# Nanobody substitutions against a Vibrio N-acetyltransferase

The target is an N-acetyltransferase from Vibrio.

Target sequence: MKVHRAASDINVRSVRESDTTSLFKNYLGREETTQYLARKAFANEDEVSVALKKWSQSNLKTSSKIKVSVAECNQTSEVIGMLVFIFNGTHAEIHFGISPDHQNRGLATQLCLVGIEILKGSGISEIRTHPYVNHVASIRVLEKCGFVKTGVLSEYIVFPAMGNVYQDCVDMRLHLKGDIPNAFSNN

Starting nanobody, numbered sequentially along the chain: QVQLQESGGGLVQPGGSLRLSCAASGDTFNIEVMGWYRQAPGHQRELVAVKALGGVAVYTESVKGRFTISRDNARKMVYLQMNSLKPEDTAVYYCNANVLVDRRGRPELYDYWGQGTQVTVSS

Structure prediction before any mutation:
């Protein structure tokens, strides 16, 4: 009889160099996650290690525009996803993904929602992202999280899995009101 | 239309523990994220910990390892267990809930806030 143990909690935290093996196995080395990403899958753990060293060191600098976090399963200590912010003045981009082995559990939506909460505390006024125009599932997740389509970014980015041609993306935005209570919270 | 009521604040010595509770009432059907923020005198309100309905959580770095957020989704409760308290943790702690409201195919995210509960860590 096999005993199946469900993960109870997933924690978002800054990436660490020690995440190399887990992140390669579960996410960065997985070709099926890159269909709509502006990168290829990482070829080996050495490439991941180099990237994680750079990202973890960059996270420590207050001047850095990029913040890289991971989604860690508390029971297994395995990293099963990533959450990335790119800051630009009063707005930030959000990018996120979950291991293909953990799909269909609502984790991408949840990761997006907690990412929004982190950004509310960062002093920015708007969150932006730009999924491939035909990535219907990603667009739907973003809409559920309150993002609205504001336009199309024509010939915006190359997705290596789709060849060497620039592709259209949807310009999706979420305006932040900060921590101002709405009218009901004062009654 | 969501009301939040915090409890469990108080005065505690450094190294002590407190457990904050927050009950959500009203139209609680679509609460997606619940959590805790805090505001010390002369500072802006800051995130402490939040937890999504399906268990994804984030903590601010200064409380990591000392504070634990948990939710009882059926009872619409969120808790913050605060261990190893320091004077720097002194603040008013606010419960927060994010509610996703779909208005004819247009989702909107609303924040609701409690009135706050004072936590004071001093000898």
């Amino acid at each position: 009889m096999k005993v199946h143990r469900a993960a109870s909690d997933i924690n978002v935290r800054s990436v660490r160099e020690s995440d190399t093996t887990s992140l390669f196995k579960n996410y960065l080395g997985r070709e099926e996650t890159t269909q709509y990403l502006a990168r290829k899958a990482f070829a080996n753990e050495d490439e991941v290690s180099v990237a994680l060293k750079k990202w973890s060191q960059s996270n420590l600098k207050t001047s850095s525009k990029i913040k890289v976090s991971v989604a860690e399963c508390n029971q297994t200590s395995e990293v099963i996803g990533m959450l990335v912010f790119i800051f630009n003045g009063t707005h930030a981009e959000i990018h996120f993904g979950i291991s293909p082995d953990h799909q269909n559990r609502g984790l991408a939506t949840q990761l997006c929602l907690v990412g929004i909460e982190i950004l509310k505390g960062s002093g920015i006024s708007e969150i932006r992202t730009h999924p491939y125009v035909n990535h219907v599932a990603s667009i739907r997740v973003l809409e559920k999280c309150g993002f609205v389509k504001t336009g199309v970014l024509s010939e915006y980015i190359v997705f290596p899995a789709m060849g060497n041609v620039y592709q259209d993306c949807v310009d999706m935005r979420l305006h932040l009101k900060g921590d101002i209570p709405n009218a009901f919270s004062n009654n | 239309q969501v009301q939040l009521q915090e409890s469990g604040g108080g005065l505690v010595q450094p190294g002590g523990s407190l457990r904050l509770s927050c009950a959500a009432s009203g139209d609680t059907f679509n609460i997606e994220v619940m959590g805790w923020y805090r505001q010390a005198p002369g500072h802006q309100r800051e995130l402490v910990a939040v937890k999504a309905l399906g268990g994804v959580a984030v903590y601010t770095e200064s409380v990591k390892g000392r504070f634990t957020i948990s939710r009882d989704n059926a009872r619409k409760m969120v808790y913050l267990q605060m261990n190893s308290l320091k004077p720097e943790d002194t603040a008013v702690y606010y419960c927060n809930a994010n509610v996703l409201v779909d208005r004819r195919g247009r989702p909107e995210l609303y924040d609701y806030w409690g009135q706050g509960t004072q936590v004071t860590v001093s000898s």

All structures and binding effects here are model predictions, and experiments could show otherwise.

## G55L

Binder G55, in CDR2, hydrogen-bonds through its backbone to target Q110 and to the backbone of target I10. Compared with the starting design, the G55L mutant shows a large loss of predicted affinity. It has no reliable pose, so its contacts are unknown. A branched side chain may be hard to fit where the loop lies so close to the target.

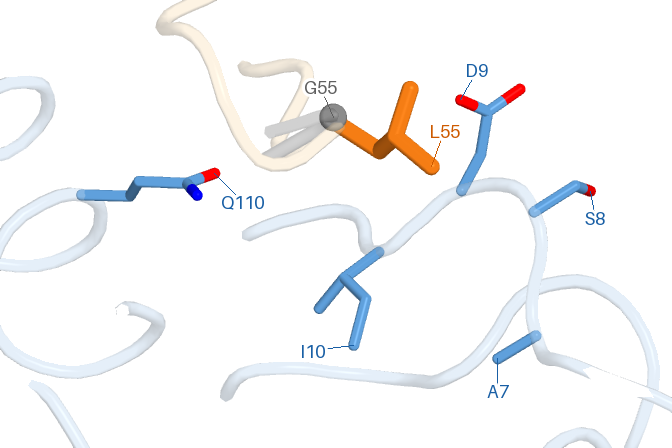
G55L laid onto the earlier design's pose, with the old residue gray, the new one orange and target residues including D9, I10 and Q110 blue. Throughout, dashed lines are the polar contacts of just the one model drawn; only those that persist from model to model count as bonds in the text.

## L109F

Binder L109, in CDR3, rests against L113 on a target helix. L109F likely makes the nanobody a much looser binder than the starting design. The ring keeps that contact and reaches target C145, but the pose shifts and binder V33 loses target L113. The site may suit a leucine better than a broad, rigid ring.

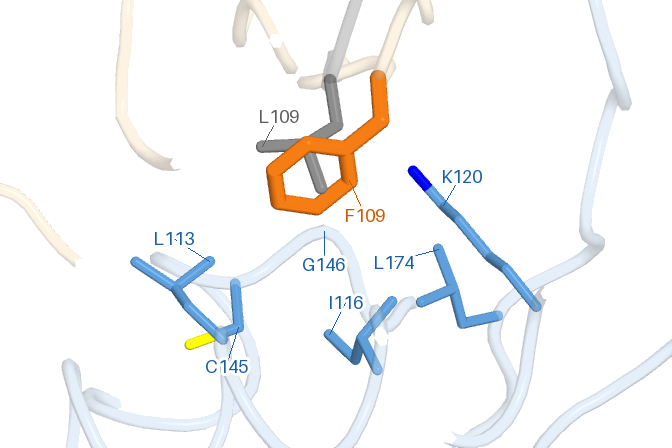
L109F near target L113, I116 and C145.

## V58A

Binder V58, in CDR2, packs against target V12, V114 and I118. The predicted interaction benefits from V58A, and the mutant replaces the starting design as the best so far. Alanine touches only I118 of the three, and binder L47 loses contact with target E117. Fewer contacts do not explain a gain, though a smaller side chain might let CDR2 settle more comfortably.

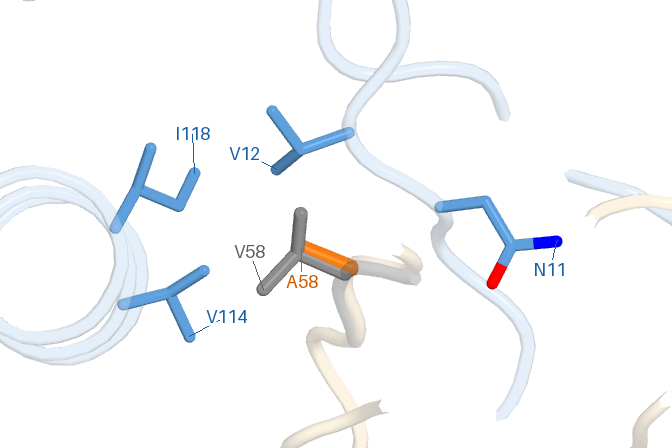
V58A beside target V12, V114 and I118.

## V33E and G54F

Binder V33, in CDR1, is the residue that meets target L113 in the starting design, and binder G54, in CDR2, makes a backbone hydrogen bond to target Q110. Together, V33E and G54F give much poorer predicted binding than the best design so far. The mutant cannot be placed with confidence. Glutamate would bring charge near target L113 and the acidic E117, while phenylalanine could crowd the loop, and either or both may be responsible.

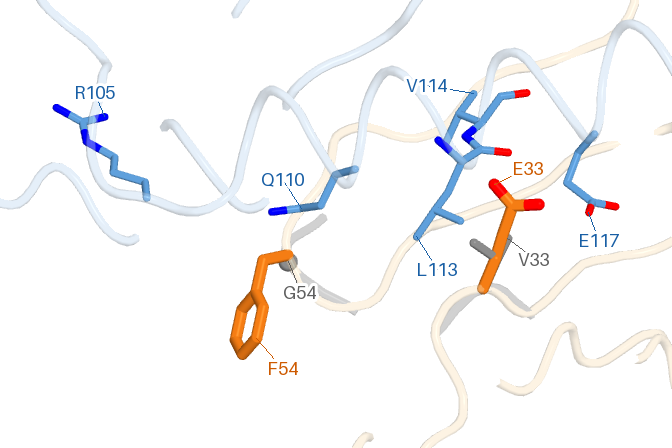
V33E and G54F laid onto the earlier design's pose, near target Q110, L113 and E117.

## A57Y

Binder A57, in CDR2, forms backbone-to-backbone hydrogen bonds with I10 and V12 on a target strand. The A57Y mutant is predicted to be a stronger binder than the best design so far, and is carried forward with V58A. Tyrosine keeps both bonds, lies against target D9, I10, N11 and N74, and hydrogen-bonds to N74. The pose shifts, and binder V50 meets target V114. A ring with a polar tip probably suits this polar surface because it can both cover it and bond to it.

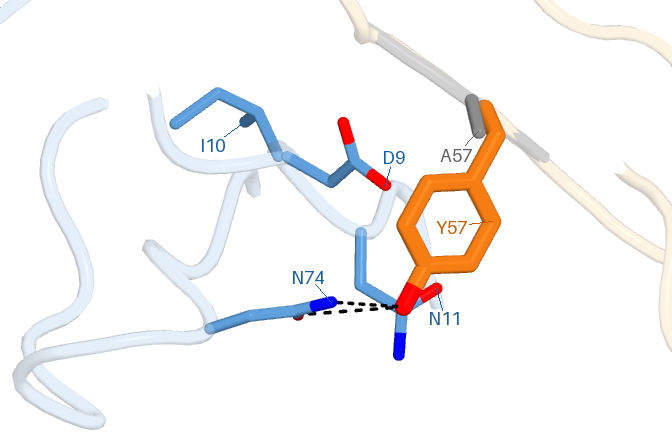
A57Y beside target D9, I10, N11 and N74.

## Y57S

Binder Y57 now spans target D9 to N11 and reaches N74. Against the best design so far, the Y57S mutant shows a loss of predicted affinity. Serine keeps the strand pairing and hydrogen-bonds to target N11 and the I10 backbone, but the ring's packing is gone. In the shifted pose, binder V33 and Y59 gain contacts, while binder V50 leaves target V114 and binder G55 loses its bond to target I10. The new contacts apparently do not make up for those lost.

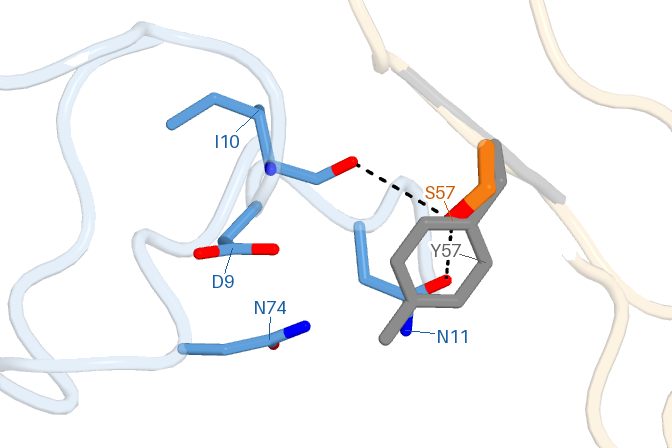
Y57S near target D9, I10, N11 and N74.

## L100M

Binder L100, in CDR3, leans on target K144. L100M likely leaves the nanobody neither tighter nor looser than the best design so far, so leucine stays. Methionine touches target C145 as well as K144, and the two hydrophobic side chains seem to serve equally well.

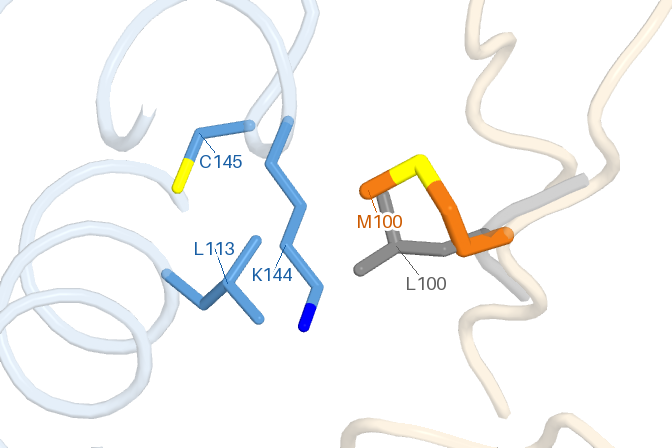
L100M near target L113, K144 and C145.

## Y57S and N96D

This mutant pairs Y57S, at the ring covering the target strand, with N96D in CDR3, where the asparagine only grazes target E117. The predicted interaction suffers greatly relative to the best design so far. Serine retains the backbone bonds without the packing, and binder D96 puts a negative charge beside target E117. Binder N98 stops packing against E117, and binder K64 comes near the like-charged target R13 and R16. Since Y57S alone costs less, N96D probably adds to the loss through repulsion.

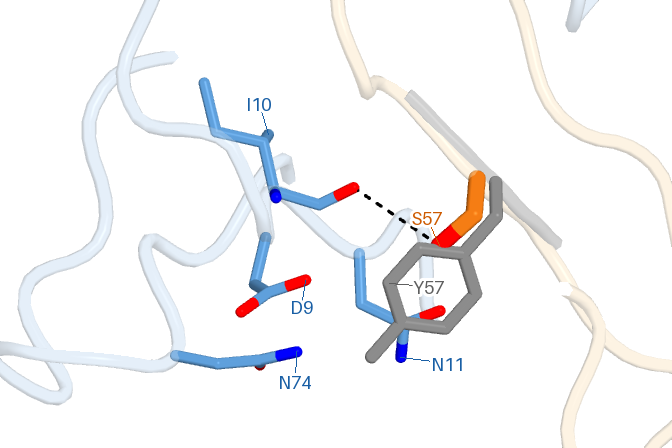
Y57S from the Y57S and N96D mutant, near target I10, N11 and N74.

## A52Y and A58S

In CDR2, binder A52 sits against target Q110 and binder A58 against target I118. With A52Y and A58S, predicted binding is far poorer than for the best design so far. No dependable pose emerges. Tyrosine may be too large to fit against the helix, and serine brings a hydroxyl to a hydrophobic patch, but the two effects cannot be separated.

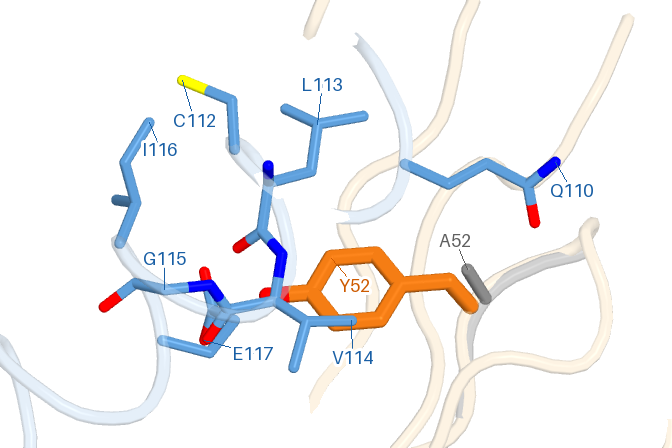
A52Y from the double mutant, laid onto the earlier design's pose near target Q110, L113 and V114.

## G55K

Binder G55 still bonds through its backbone to target I10 and Q110. The G55K mutant is expected to be a weaker binder than the best design so far. Lysine preserves both bonds and packs against target S8 and I10, but neighboring binder G54 loses its bond to target Q110. Taken with G55L, this suggests that the loop sits best with glycine here.

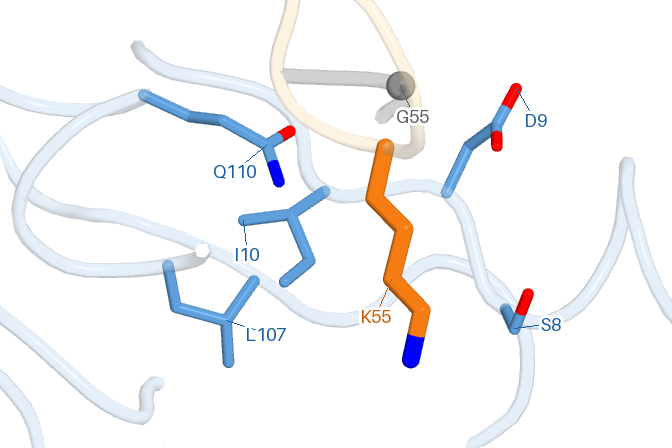
G55K near target S8, I10 and Q110.

## Y57S and L109A

Y57S removes the binder ring that lies along the target strand, and L109A shortens the binder leucine that contacts target L113. Compared with the best design so far, this mutant shows a large loss of predicted affinity. Serine keeps only the backbone pairing, and alanine makes no lasting contact. Binder V33 gains target E117, but the bonds from binder G55 to target I10 and from binder N98 to target E117 disappear. The loss exceeds that of Y57S alone, so the leucine's packing probably matters.

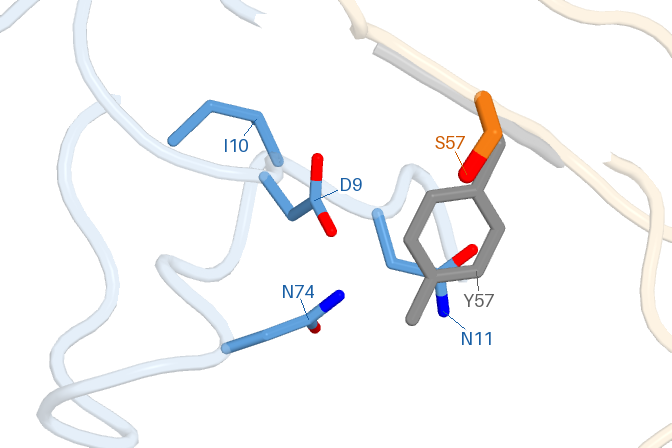
Y57S from the Y57S and L109A mutant, near target I10, N11 and N74.

## R106K

Binder R106, in CDR3, has no persistent contact with the target. R106K likely makes binding neither tighter nor looser than in the best design so far, and is not kept. Lysine also stays clear of the target and carries the same charge, so little changes.

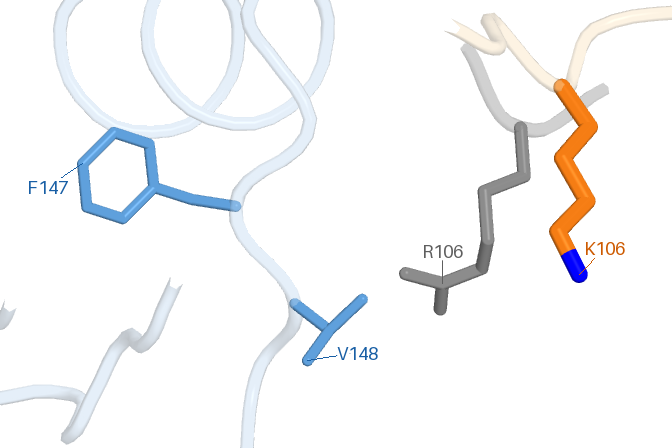
R106K with target F147 and V148.

## Y57N

Y57N replaces the binder tyrosine that packs along target D9 to N11 and bonds to N74. The predicted interaction is essentially unaffected, and the best design so far keeps its tyrosine. Asparagine maintains the backbone pairing and hydrogen-bonds to target N11, so a ring is apparently not essential. Serine can also bond to N11 yet fares worse, perhaps because that substitution alone disturbs neighboring contacts that asparagine leaves intact.

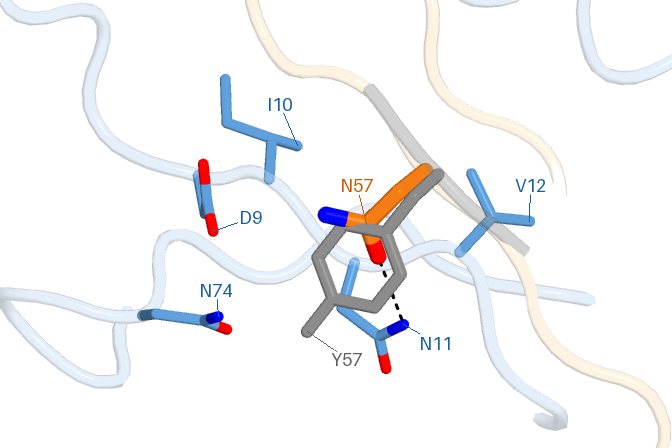
Y57N beside target I10, N11, V12 and N74.

## N98L and P107M

In CDR3, binder N98 packs against and hydrogen-bonds to target E117, while binder P107 touches target E143 and K144. N98L with P107M improves predicted binding over the best design so far, and both are carried forward. Leucine gives up the hydrogen bond and packs against target L113 and E117, while methionine contacts only K144. Binder V50 loses target V114 and E117. Better hydrophobic cover of the helix is a plausible reason for the gain, but neither substitution is tested alone.

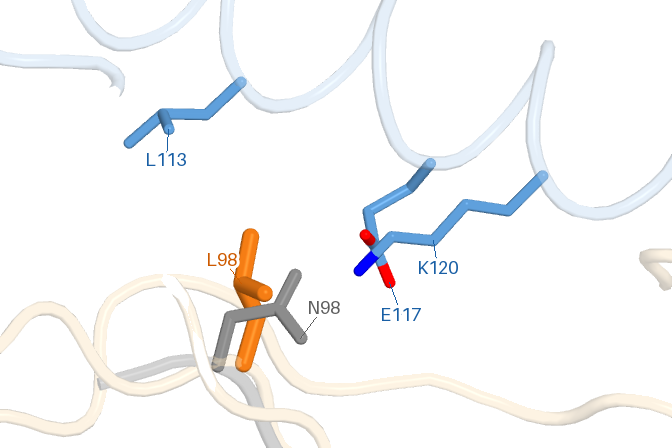
N98L from the double mutant, beside target L113, E117 and K120.

## L98Y and D111R

Binder L98 lies against target L113 and E117, and binder D111, also in CDR3, forms a salt bridge with target K120 despite being near the acidic E117. The mutant with L98Y and D111R is predicted to be a weaker binder than the best design so far. Tyrosine hydrogen-bonds to target E117 and K120 but leaves L113, and arginine replaces the salt bridge with a like-charge pairing. As the pose shifts, binder E32 and L100 lose target L113, and binder L109 loses target I116. Repulsion and lost hydrophobic packing could both contribute.

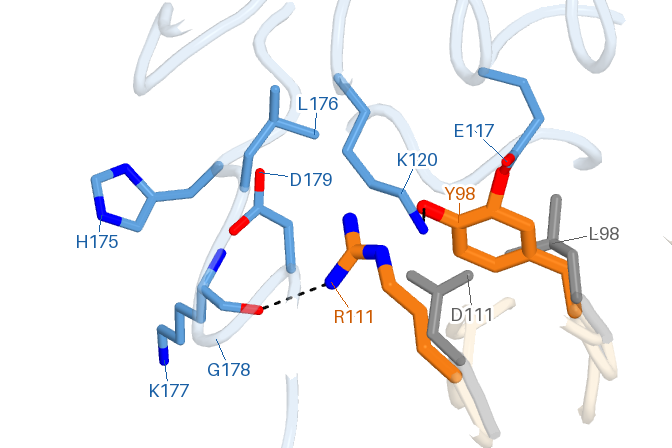
L98Y and D111R near target E117, K120 and K177.

## L98Y and Y110H

Here L98Y, at the leucine covering target L113 and E117, comes with Y110H, at a CDR3 tyrosine that just brushes target K177. Relative to the best design so far, the mutant shows a loss of predicted affinity. The pose shifts, and binder Y98 packs against target E117 and K120 and bonds to K120, again leaving L113. Histidine makes no stable contact. Both mutants with Y98 lose ground, which hints that leucine fits better, although neither isolates the substitution.

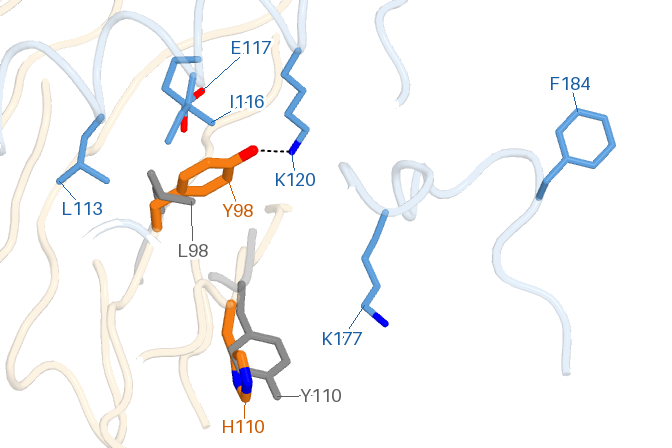
L98Y and Y110H near target L113, E117, K120 and K177.

## A58V and D111V

Binder A58 now touches target V12 and I118, and binder D111 holds its salt bridge with target K120. A58V with D111V likely makes the nanobody neither tighter nor looser than the best design so far, and the pair is not kept. In a shifted pose, binder V58 regains target V114. Binder V111 packs against target K120 and L176 and makes a backbone bond with target K177. Losing the salt bridge also removes the like charge near target E117, so gains and losses may cancel.

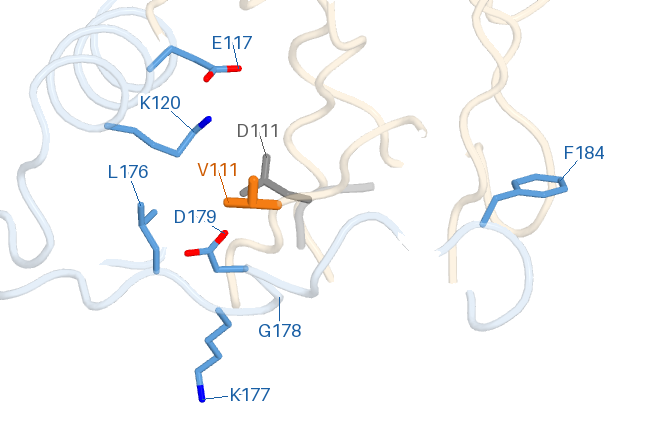
D111V from the double mutant, near target E117, K120, L176 and K177.

## The final design and what the target favors

The best design overall carries A57Y, V58A, N98L and P107M. It has a confidently modelled interface and is predicted to bind far better than the starting nanobody.

Final sequence: QVQLQESGGGLVQPGGSLRLSCAASGDTFNIEVMGWYRQAPGHQRELVAVKALGGVYAYTESVKGRFTISRDNARKMVYLQMNSLKPEDTAVYYCNALVLVDRRGRMELYDYWGQGTQVTVSS

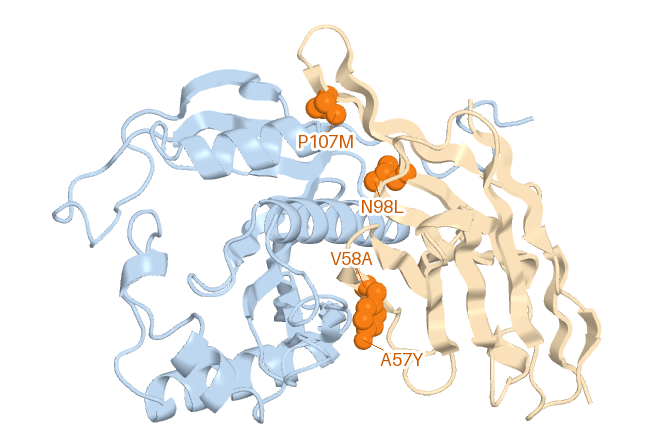
The final complex, with the target pale blue, the binder pale orange and the side chains that differ from the start as orange spheres.

The predictions favor a CDR2 whose backbone pairs with target I10 and V12 and bonds to target Q110. That means glycine at binder 55, tyrosine or asparagine at 57, and alanine at 58, although valine there is tolerated alongside D111V. Small residues at binder 52 and 54 look safest, though the evidence comes only from double mutants.

On the helical face around target L113, I116 and C145, the predictions favor aliphatic side chains: leucine at binder 98 and 109, and leucine or methionine at 100. Binder V33 shares this face, and binder M107 rests on target K144. Polar contacts complete the interface, with binder Y37 bonding to target E117 and salt bridges from binder R45, K51 and D111 to target D179, D9 and K120, respectively. Of these four, only D111 is varied, and its bridge appears replaceable.

The predictions argue against leucine or lysine at binder 55, serine at 57 and phenylalanine at 109. Less directly, they disfavor tyrosine at binder 98, alanine at 109, new acidic residues near target E117 and a positive charge facing target K120.